Tuning a helical minibinder against a glyoxalase-like protein

The starting design is a 66-residue, two-helix minibinder that lies against its target mainly through the second helix. The target is a glyoxalase-like domain-containing protein from Bacillaceae.

Target sequence: MLAIDHIIIAAKDPAQAAHKFGQKHNLTTIEGGKHSNWGTYNYLSYFSNDCYIEWLGIFDENLARKSDNPLVQQLVSALSNNIEGMIQFALRTNNMDEYVKHFDKISLDFTGPVPGYRQKPDGSDLHWRMLFPERKLPFLIEWGNGKNVPQDESLINEKQLKSITYEKAGKEYFNKAFQLDSAGVSILLENGKIKFSADQELDFIFE

Starting binder: MSRREQLRELLEFVERQLEFIADIIQELDEMYENGDDDESEMRHLFEMIEYRENEIERRVRKFLRQ

Predicted structure:
């Protein structure tokens, strides 16, 4: 079953954006790390339902601009147009290779699986794979060890991500790509909901 | 789009992947020259090479099947 893994907020200054958000909403935020091969870095805030917020920024503009990673391209496009805020989200799977076969079967263009790696501040390694379907869909992520959840439980906020709002116009391809039920105005995932709305802006709700 | 234009786009794509691979090889050479023994970074760089080879293979196969 798919789960919401995280949301991605484009930020010119991830540390400041995360700190400000955390102060406003009483959330603990932490430094994540650098993605050296993409020129990006992040700050994070973990919810109690196995998902998190990522504030994503650029530390090496030349490297980021050269990247063909679709998420990095989205980030570069947003920040070069002075746009900050939610630009994307990720769905977690343990069956990414089955989605690769499914995308081929339905002739949905995609990029990946793209390997990911960064070192955490505590010196440990974090590995993942990313799969990017076309058509303004979220990407799929598969972690090397199942989930990106801190071992230190004091870093996990008691608040929960409840829902992500996605454009209703994309609902058909969303359900087809992710092999989900096409009924209703929302879909329940393992740890939260996707709500389909006429609004084209991505949004999220937590409590 | 014409078959000729599809071929042009494929060749540009392949060239871009080879440029990325060359950059990765240069980084690996620098690690070797500096005595840098970071196995996790080296493994990731080889995984990135493998990813780019798979992308080339997938796009070439798609073109040949048309």

At one end of that helix, binder Ser40 meets target Tyr117 and Asp125. In the middle, binder His44, Glu47, Met48 and Tyr51 surround target Pro115. Farther along, binder Arg58 rests on target Phe110, and Lys62 pairs with target Asp109. To the side, binder Arg52 and the first helix's Phe20 meet target Asp68.

All structures and binding changes here are computed, not measured. Each step mutates the best binder so far, called the reference.

1. Phe20→Trp/Ser40→Thr/Met48→Ile/Glu55→Lys gives a large predicted loss. The model cannot place this variant reliably, so its contacts are unknown. Isoleucine and threonine branch close to the backbone, which may fit poorly where Met48 lay on target Pro115 and Ser40 hydrogen-bonded to target Asp125.

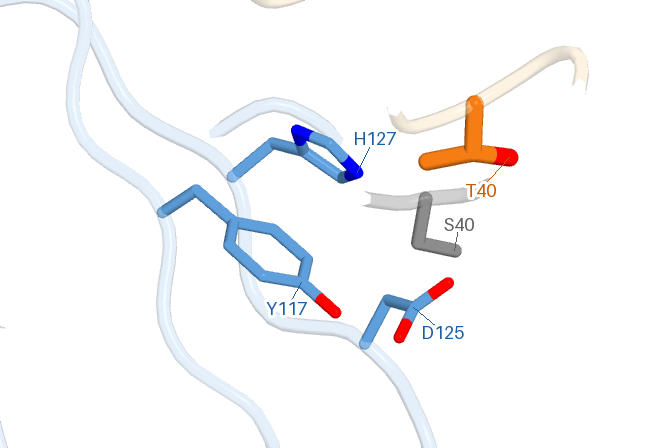
Ser40→Thr near target Tyr117, Asp125 and His127, with the old side chain gray, the new one orange and target residues blue. Here and below, any dashes link polar atoms that lie close in one sampled model; the text goes by what most predictions agree on, which may be fewer bonds.

2. Phe20→Val/Glu47→Leu/Arg58→Pro scores far below the reference. No dependable binding geometry emerges. Proline is a plausible culprit, since it disrupts helices and cannot reproduce the arginine's hydrogen bond to the target Phe110 backbone, but the residues facing target Asp68 and Pro115 change too.

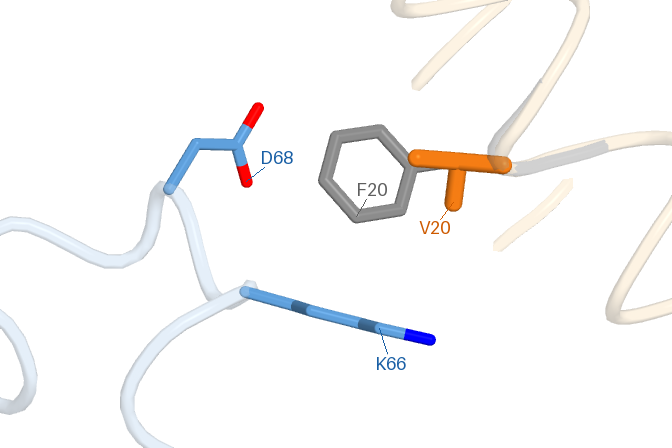
Phe20→Val, overlaid on the earlier design's pose, with target Lys66 and Asp68.

3. Glu41→Thr/Glu55→Ala/Arg58→Leu is strongly disfavored by the calculation. Its placement is again uncertain. Both glutamates only grazed the target, so suspicion falls on Leu58, whose side chain cannot hydrogen-bond to the target Phe110 backbone.

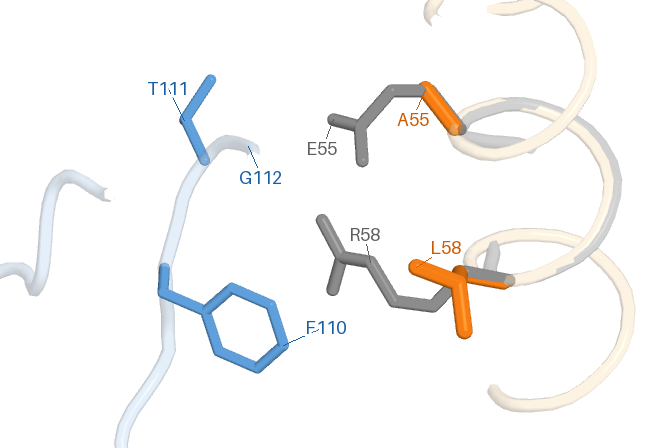
Arg58→Leu and Glu55→Ala, superimposed on the earlier pose, with target Phe110, Thr111 and Gly112.

4. Phe20→Arg/Asp38→Asn/His44→Tyr/Glu47→Ala brings a predicted gain and becomes the reference. Where phenylalanine merely leaned on target Asp68, Arg20 forms a salt bridge and also hydrogen-bonds to the target Lys66 backbone. Tyr44 keeps histidine's contacts with target Asn37 and the Pro115–Tyr117 strand while adding packing on Asn37. Ala47 still touches target Pro115, and Asn38, in the binder's loop, brushes target Tyr117. Better charge matching and a larger ring could both help, though neither is isolated.

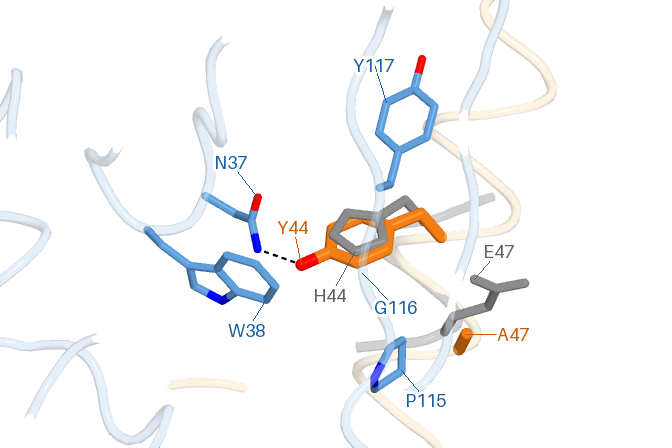
His44→Tyr and Glu47→Ala with target Asn37, Trp38 and Pro115–Tyr117.

5. Ser40→Thr/Ala47→Arg/Arg58→Asn underperforms badly in silico. The complex is too uncertain to read contacts from. Arginine may crowd the spot where alanine meets target Pro115, and asparagine may be too short to reach target Phe110.

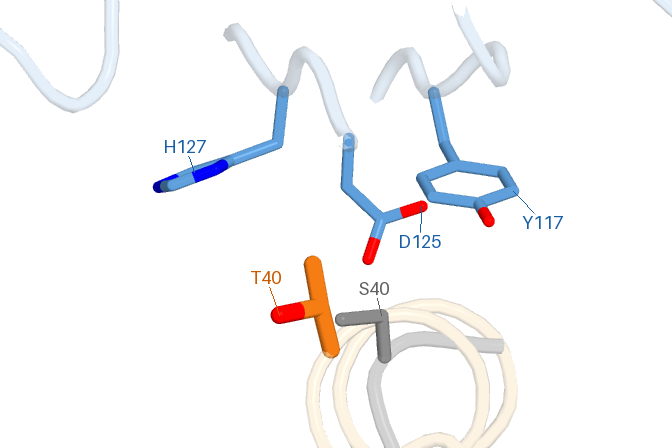
Ser40→Thr beside target Tyr117, Asp125 and His127.

6. With Ser40→Gly alone, predicted affinity is higher, and the mutation is kept. Serine's packing and its hydrogen bond to target Asp125 give way to faint contact, while binder Arg43 now packs on target His127. Removing the side chain may let this end of the helix settle better, enough to outweigh both the lost bond and glycine's usual cost in a helix.

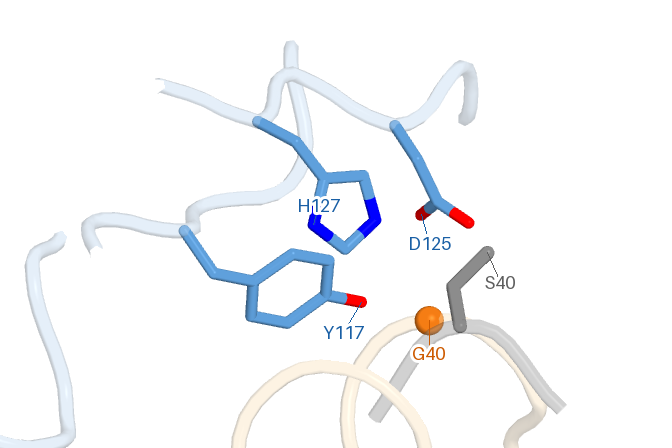
Ser40→Gly facing target Tyr117, Asp125 and His127.

7. Ala47→Leu/Tyr51→His/Arg52→Glu/Glu55→Met produces a steep predicted loss. The model finds no convincing arrangement. Glu52 would replace a salt bridge to target Asp68 with like-charge repulsion, and His51 offers a smaller, more polar ring to target Gly112–Pro115. Either could contribute.

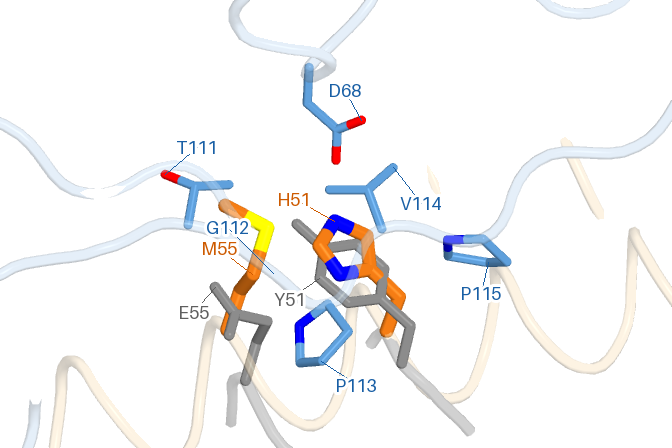
Tyr51→His and Glu55→Met with target Asp68 and Thr111–Pro115.

8. Glu41→Asn/Tyr44→Met/Arg58→Lys falls far below the reference in the calculation. Met44 still covers target Pro115–Tyr117 but loses Asn37, and Asn41 only skims target Tyr117, where glutamate had been packing. Lys58 preserves the contacts with target Phe110 and adds a hydrogen bond to the target Gly112 backbone, so the visible damage lies at binder positions 41 and 44.

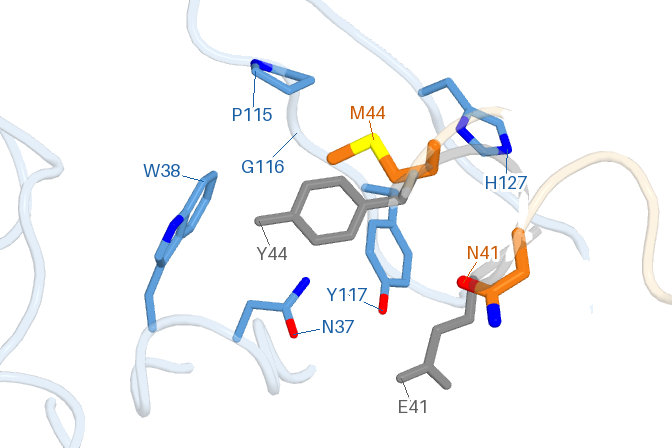
Tyr44→Met and Glu41→Asn with target Asn37, Trp38, Pro115–Tyr117 and His127.

9. Tyr51→Phe/Arg52→Tyr/Glu57→Ala outperforms the reference in silico and replaces it. Phe51 keeps target Gly112, Val114 and Pro115 and exchanges Pro113 for Thr111, suggesting that this patch does not need the hydroxyl. Tyr52 trades the salt bridge with target Asp68 for a hydrogen bond plus packing, while binder Arg20 remains to supply charge. Position 57 has no lasting target contact either way.

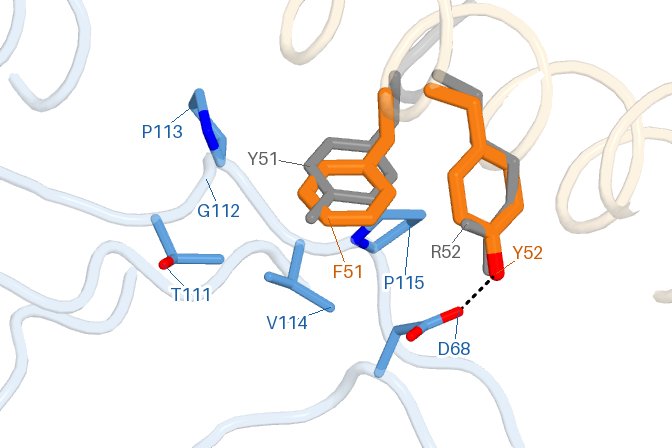
Tyr51→Phe and Arg52→Tyr with target Asp68 and Thr111–Pro115.

10. Tyr44→Leu lowers predicted affinity. Leucine packs on the same target residues, Asn37 and Pro115–Tyr117, so the contacts alone do not explain the drop. A broad, flat ring with a polar tip probably fits this surface better than a branched aliphatic group.

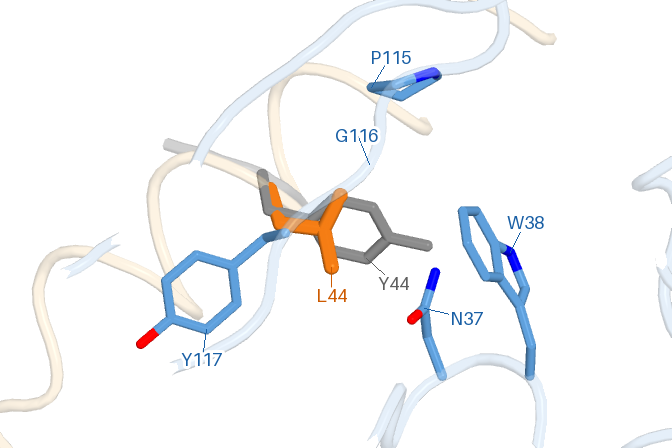
Tyr44→Leu against target Asn37, Trp38 and Pro115–Tyr117.

11. Gly40→Phe/Arg43→His/Met48→Ser is heavily disfavored by the calculation. Phe40 packs on target Tyr117, Asp125 and His127, and binder Tyr44 gains a hydrogen bond to target Asn37. However, His43 lets go of target His127, and Ser48 scarcely reaches target Pro115. Those losses, perhaps with crowding at position 40, appear to outweigh the additions.

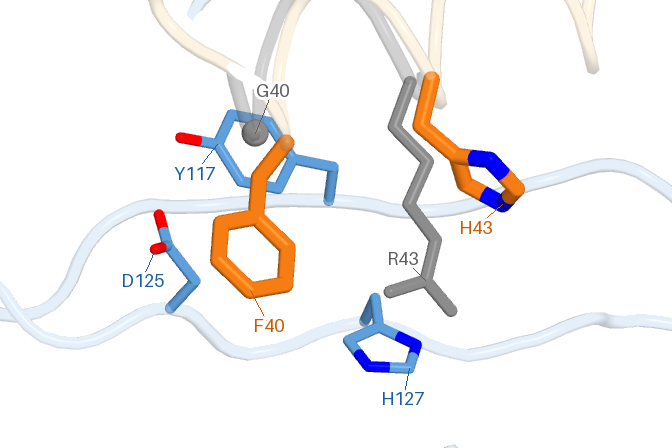
Gly40→Phe and Arg43→His near target Tyr117, Asp125 and His127.

12. Arg16→Lys/Gln17→Gly/Arg59→Lys scores above the reference and is carried forward. Lys16 forms a salt bridge with target Asp68, which the arginine did not steadily reach, and binder Glu55 gains packing on target Thr111. Positions 17 and 59 stay out of contact. The salt bridge is the simplest explanation, although indirect effects of the other mutations remain possible.

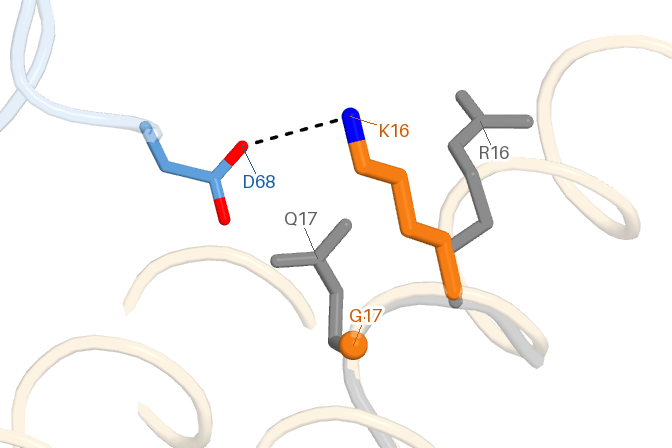
Arg16→Lys and Gln17→Gly with target Asp68.

13. Gly40→Val gives a predicted loss. Valine packs on target Tyr117 and Asp125, but binder Arg43 leaves target His127, and the hydrogen bonds from binder Glu41 to target Asn37 and binder Tyr44 to target Trp38 disappear. As in step 6, a side chain here seems to keep its neighbors from seating well.

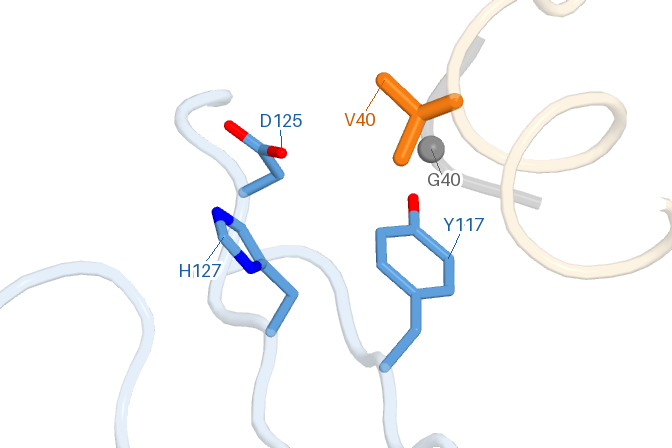
Gly40→Val beside target Tyr117, Asp125 and His127.

14. For Arg20→Lys/Glu41→Val/Phe51→Ser/Arg58→Val, predicted affinity is much lower. Lys20 holds target Asp68 but drops the Lys66 backbone, Val41 swaps the bond to target Asn37 for packing on Tyr117, and Val58 loses target Phe110. Ser51 hydrogen-bonds to the target Pro113 backbone, yet retains only Pro115 from the ring's broad footprint. Binder Tyr44, Tyr52 and Glu55 also shed contacts, so the damage looks widespread.

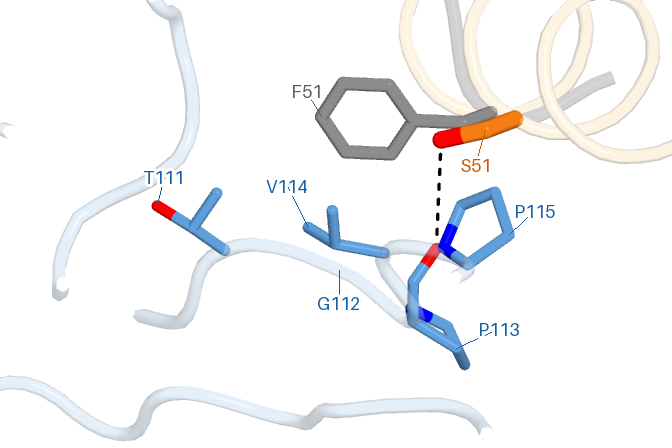
Phe51→Ser over target Thr111–Pro115.

15. Glu41→Asn/Phe51→Ile/Tyr52→His/Glu55→Ile underperforms by a wide margin in silico. The binder shifts on the target. Ile51 misses target Thr111 and Pro115, while Asn41 and Ile55 lose the glutamates' hydrogen bonds to target Asn37 and the Gly112 backbone. His52 keeps tyrosine's interactions with target Asp68. Binder Tyr44 and Met48 find some new packing, but Lys16 and Arg43 disengage, suggesting that changes to the central fit spread outward.

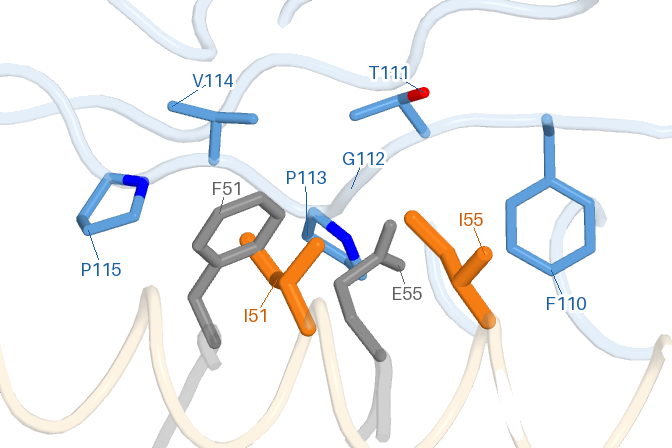
Phe51→Ile and Glu55→Ile along target Phe110–Pro115.

16. Lys16→Pro/Arg43→Tyr/Arg58→Asn leads to a large predicted loss. Tyr43 still packs on target His127, but Pro16 gives up the salt bridge to target Asp68 and may distort the first helix, and Asn58 falls short of target Phe110. Binder Glu41 gains packing on target Tyr117, whereas Arg20 loses its backbone hydrogen bond and Glu55 loses its hold on target Thr111 and Gly112.

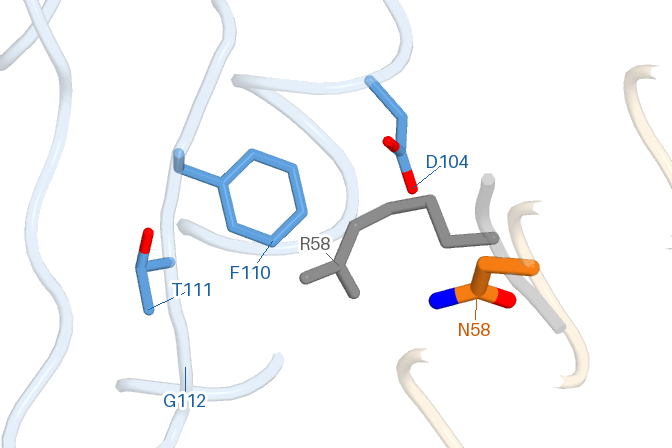
Arg58→Asn with target Asp104, Phe110, Thr111 and Gly112.

17. Glu41→His scores about level with the reference, which stays in place. Histidine loses the hydrogen bond to target Asn37 and only brushes that residue and Tyr117, while binder Arg58 gains a bond to the target Gly112 backbone. These changes may offset each other, or the Asn37 bond may matter little.

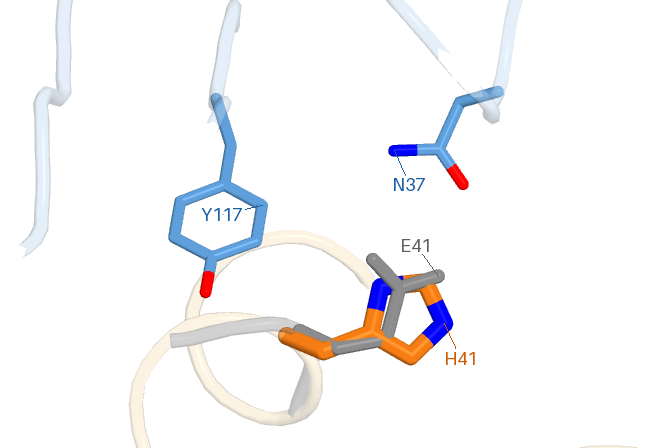
Glu41→His near target Asn37 and Tyr117.

The best design overall comes from step 12 and combines the mutations of steps 4, 6, 9 and 12. It scores far above the starting design, with a confidently modelled interface.

Final binder: MSRREQLRELLEFVEKGLERIADIIQELDEMYENGDDNEGEMRYLFAMIEFYENEIARKVRKFLRQ

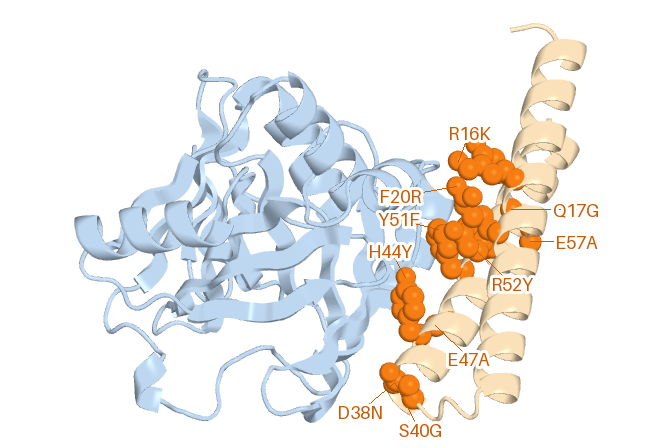
The whole final complex, with the target pale blue, the binder pale orange and side chains that differ from the start as orange spheres.

The predictions favor an aromatic center on the binder, with Tyr44 across target Asn37 and Pro115–Tyr117 and Phe51 along target Thr111, Gly112, Val114 and Pro115. Between them, small Ala47 and flexible Met48 rest on target Pro115. Position 40 does best as glycine, apparently letting binder Arg43 reach target His127. Single mutations support the choices at 40 and 44; the other preferences are inferred from combinations.

Around that center, the calculation favors positive charges and hydrogen-bond donors at target Asp68, supplied by binder Lys16, Arg20 and Tyr52. At the far end, long polar side chains suit the target loop: binder Glu55 at Thr111 and Gly112, Arg58 on Phe110, and the never-mutated Lys62 at Asp109. Binder position 41 accepts glutamate or histidine. The predictions argue against bulk at 40, nonaromatic residues at 44 or 51, short side chains at 58, an acid facing target Asp68, and proline within either helix.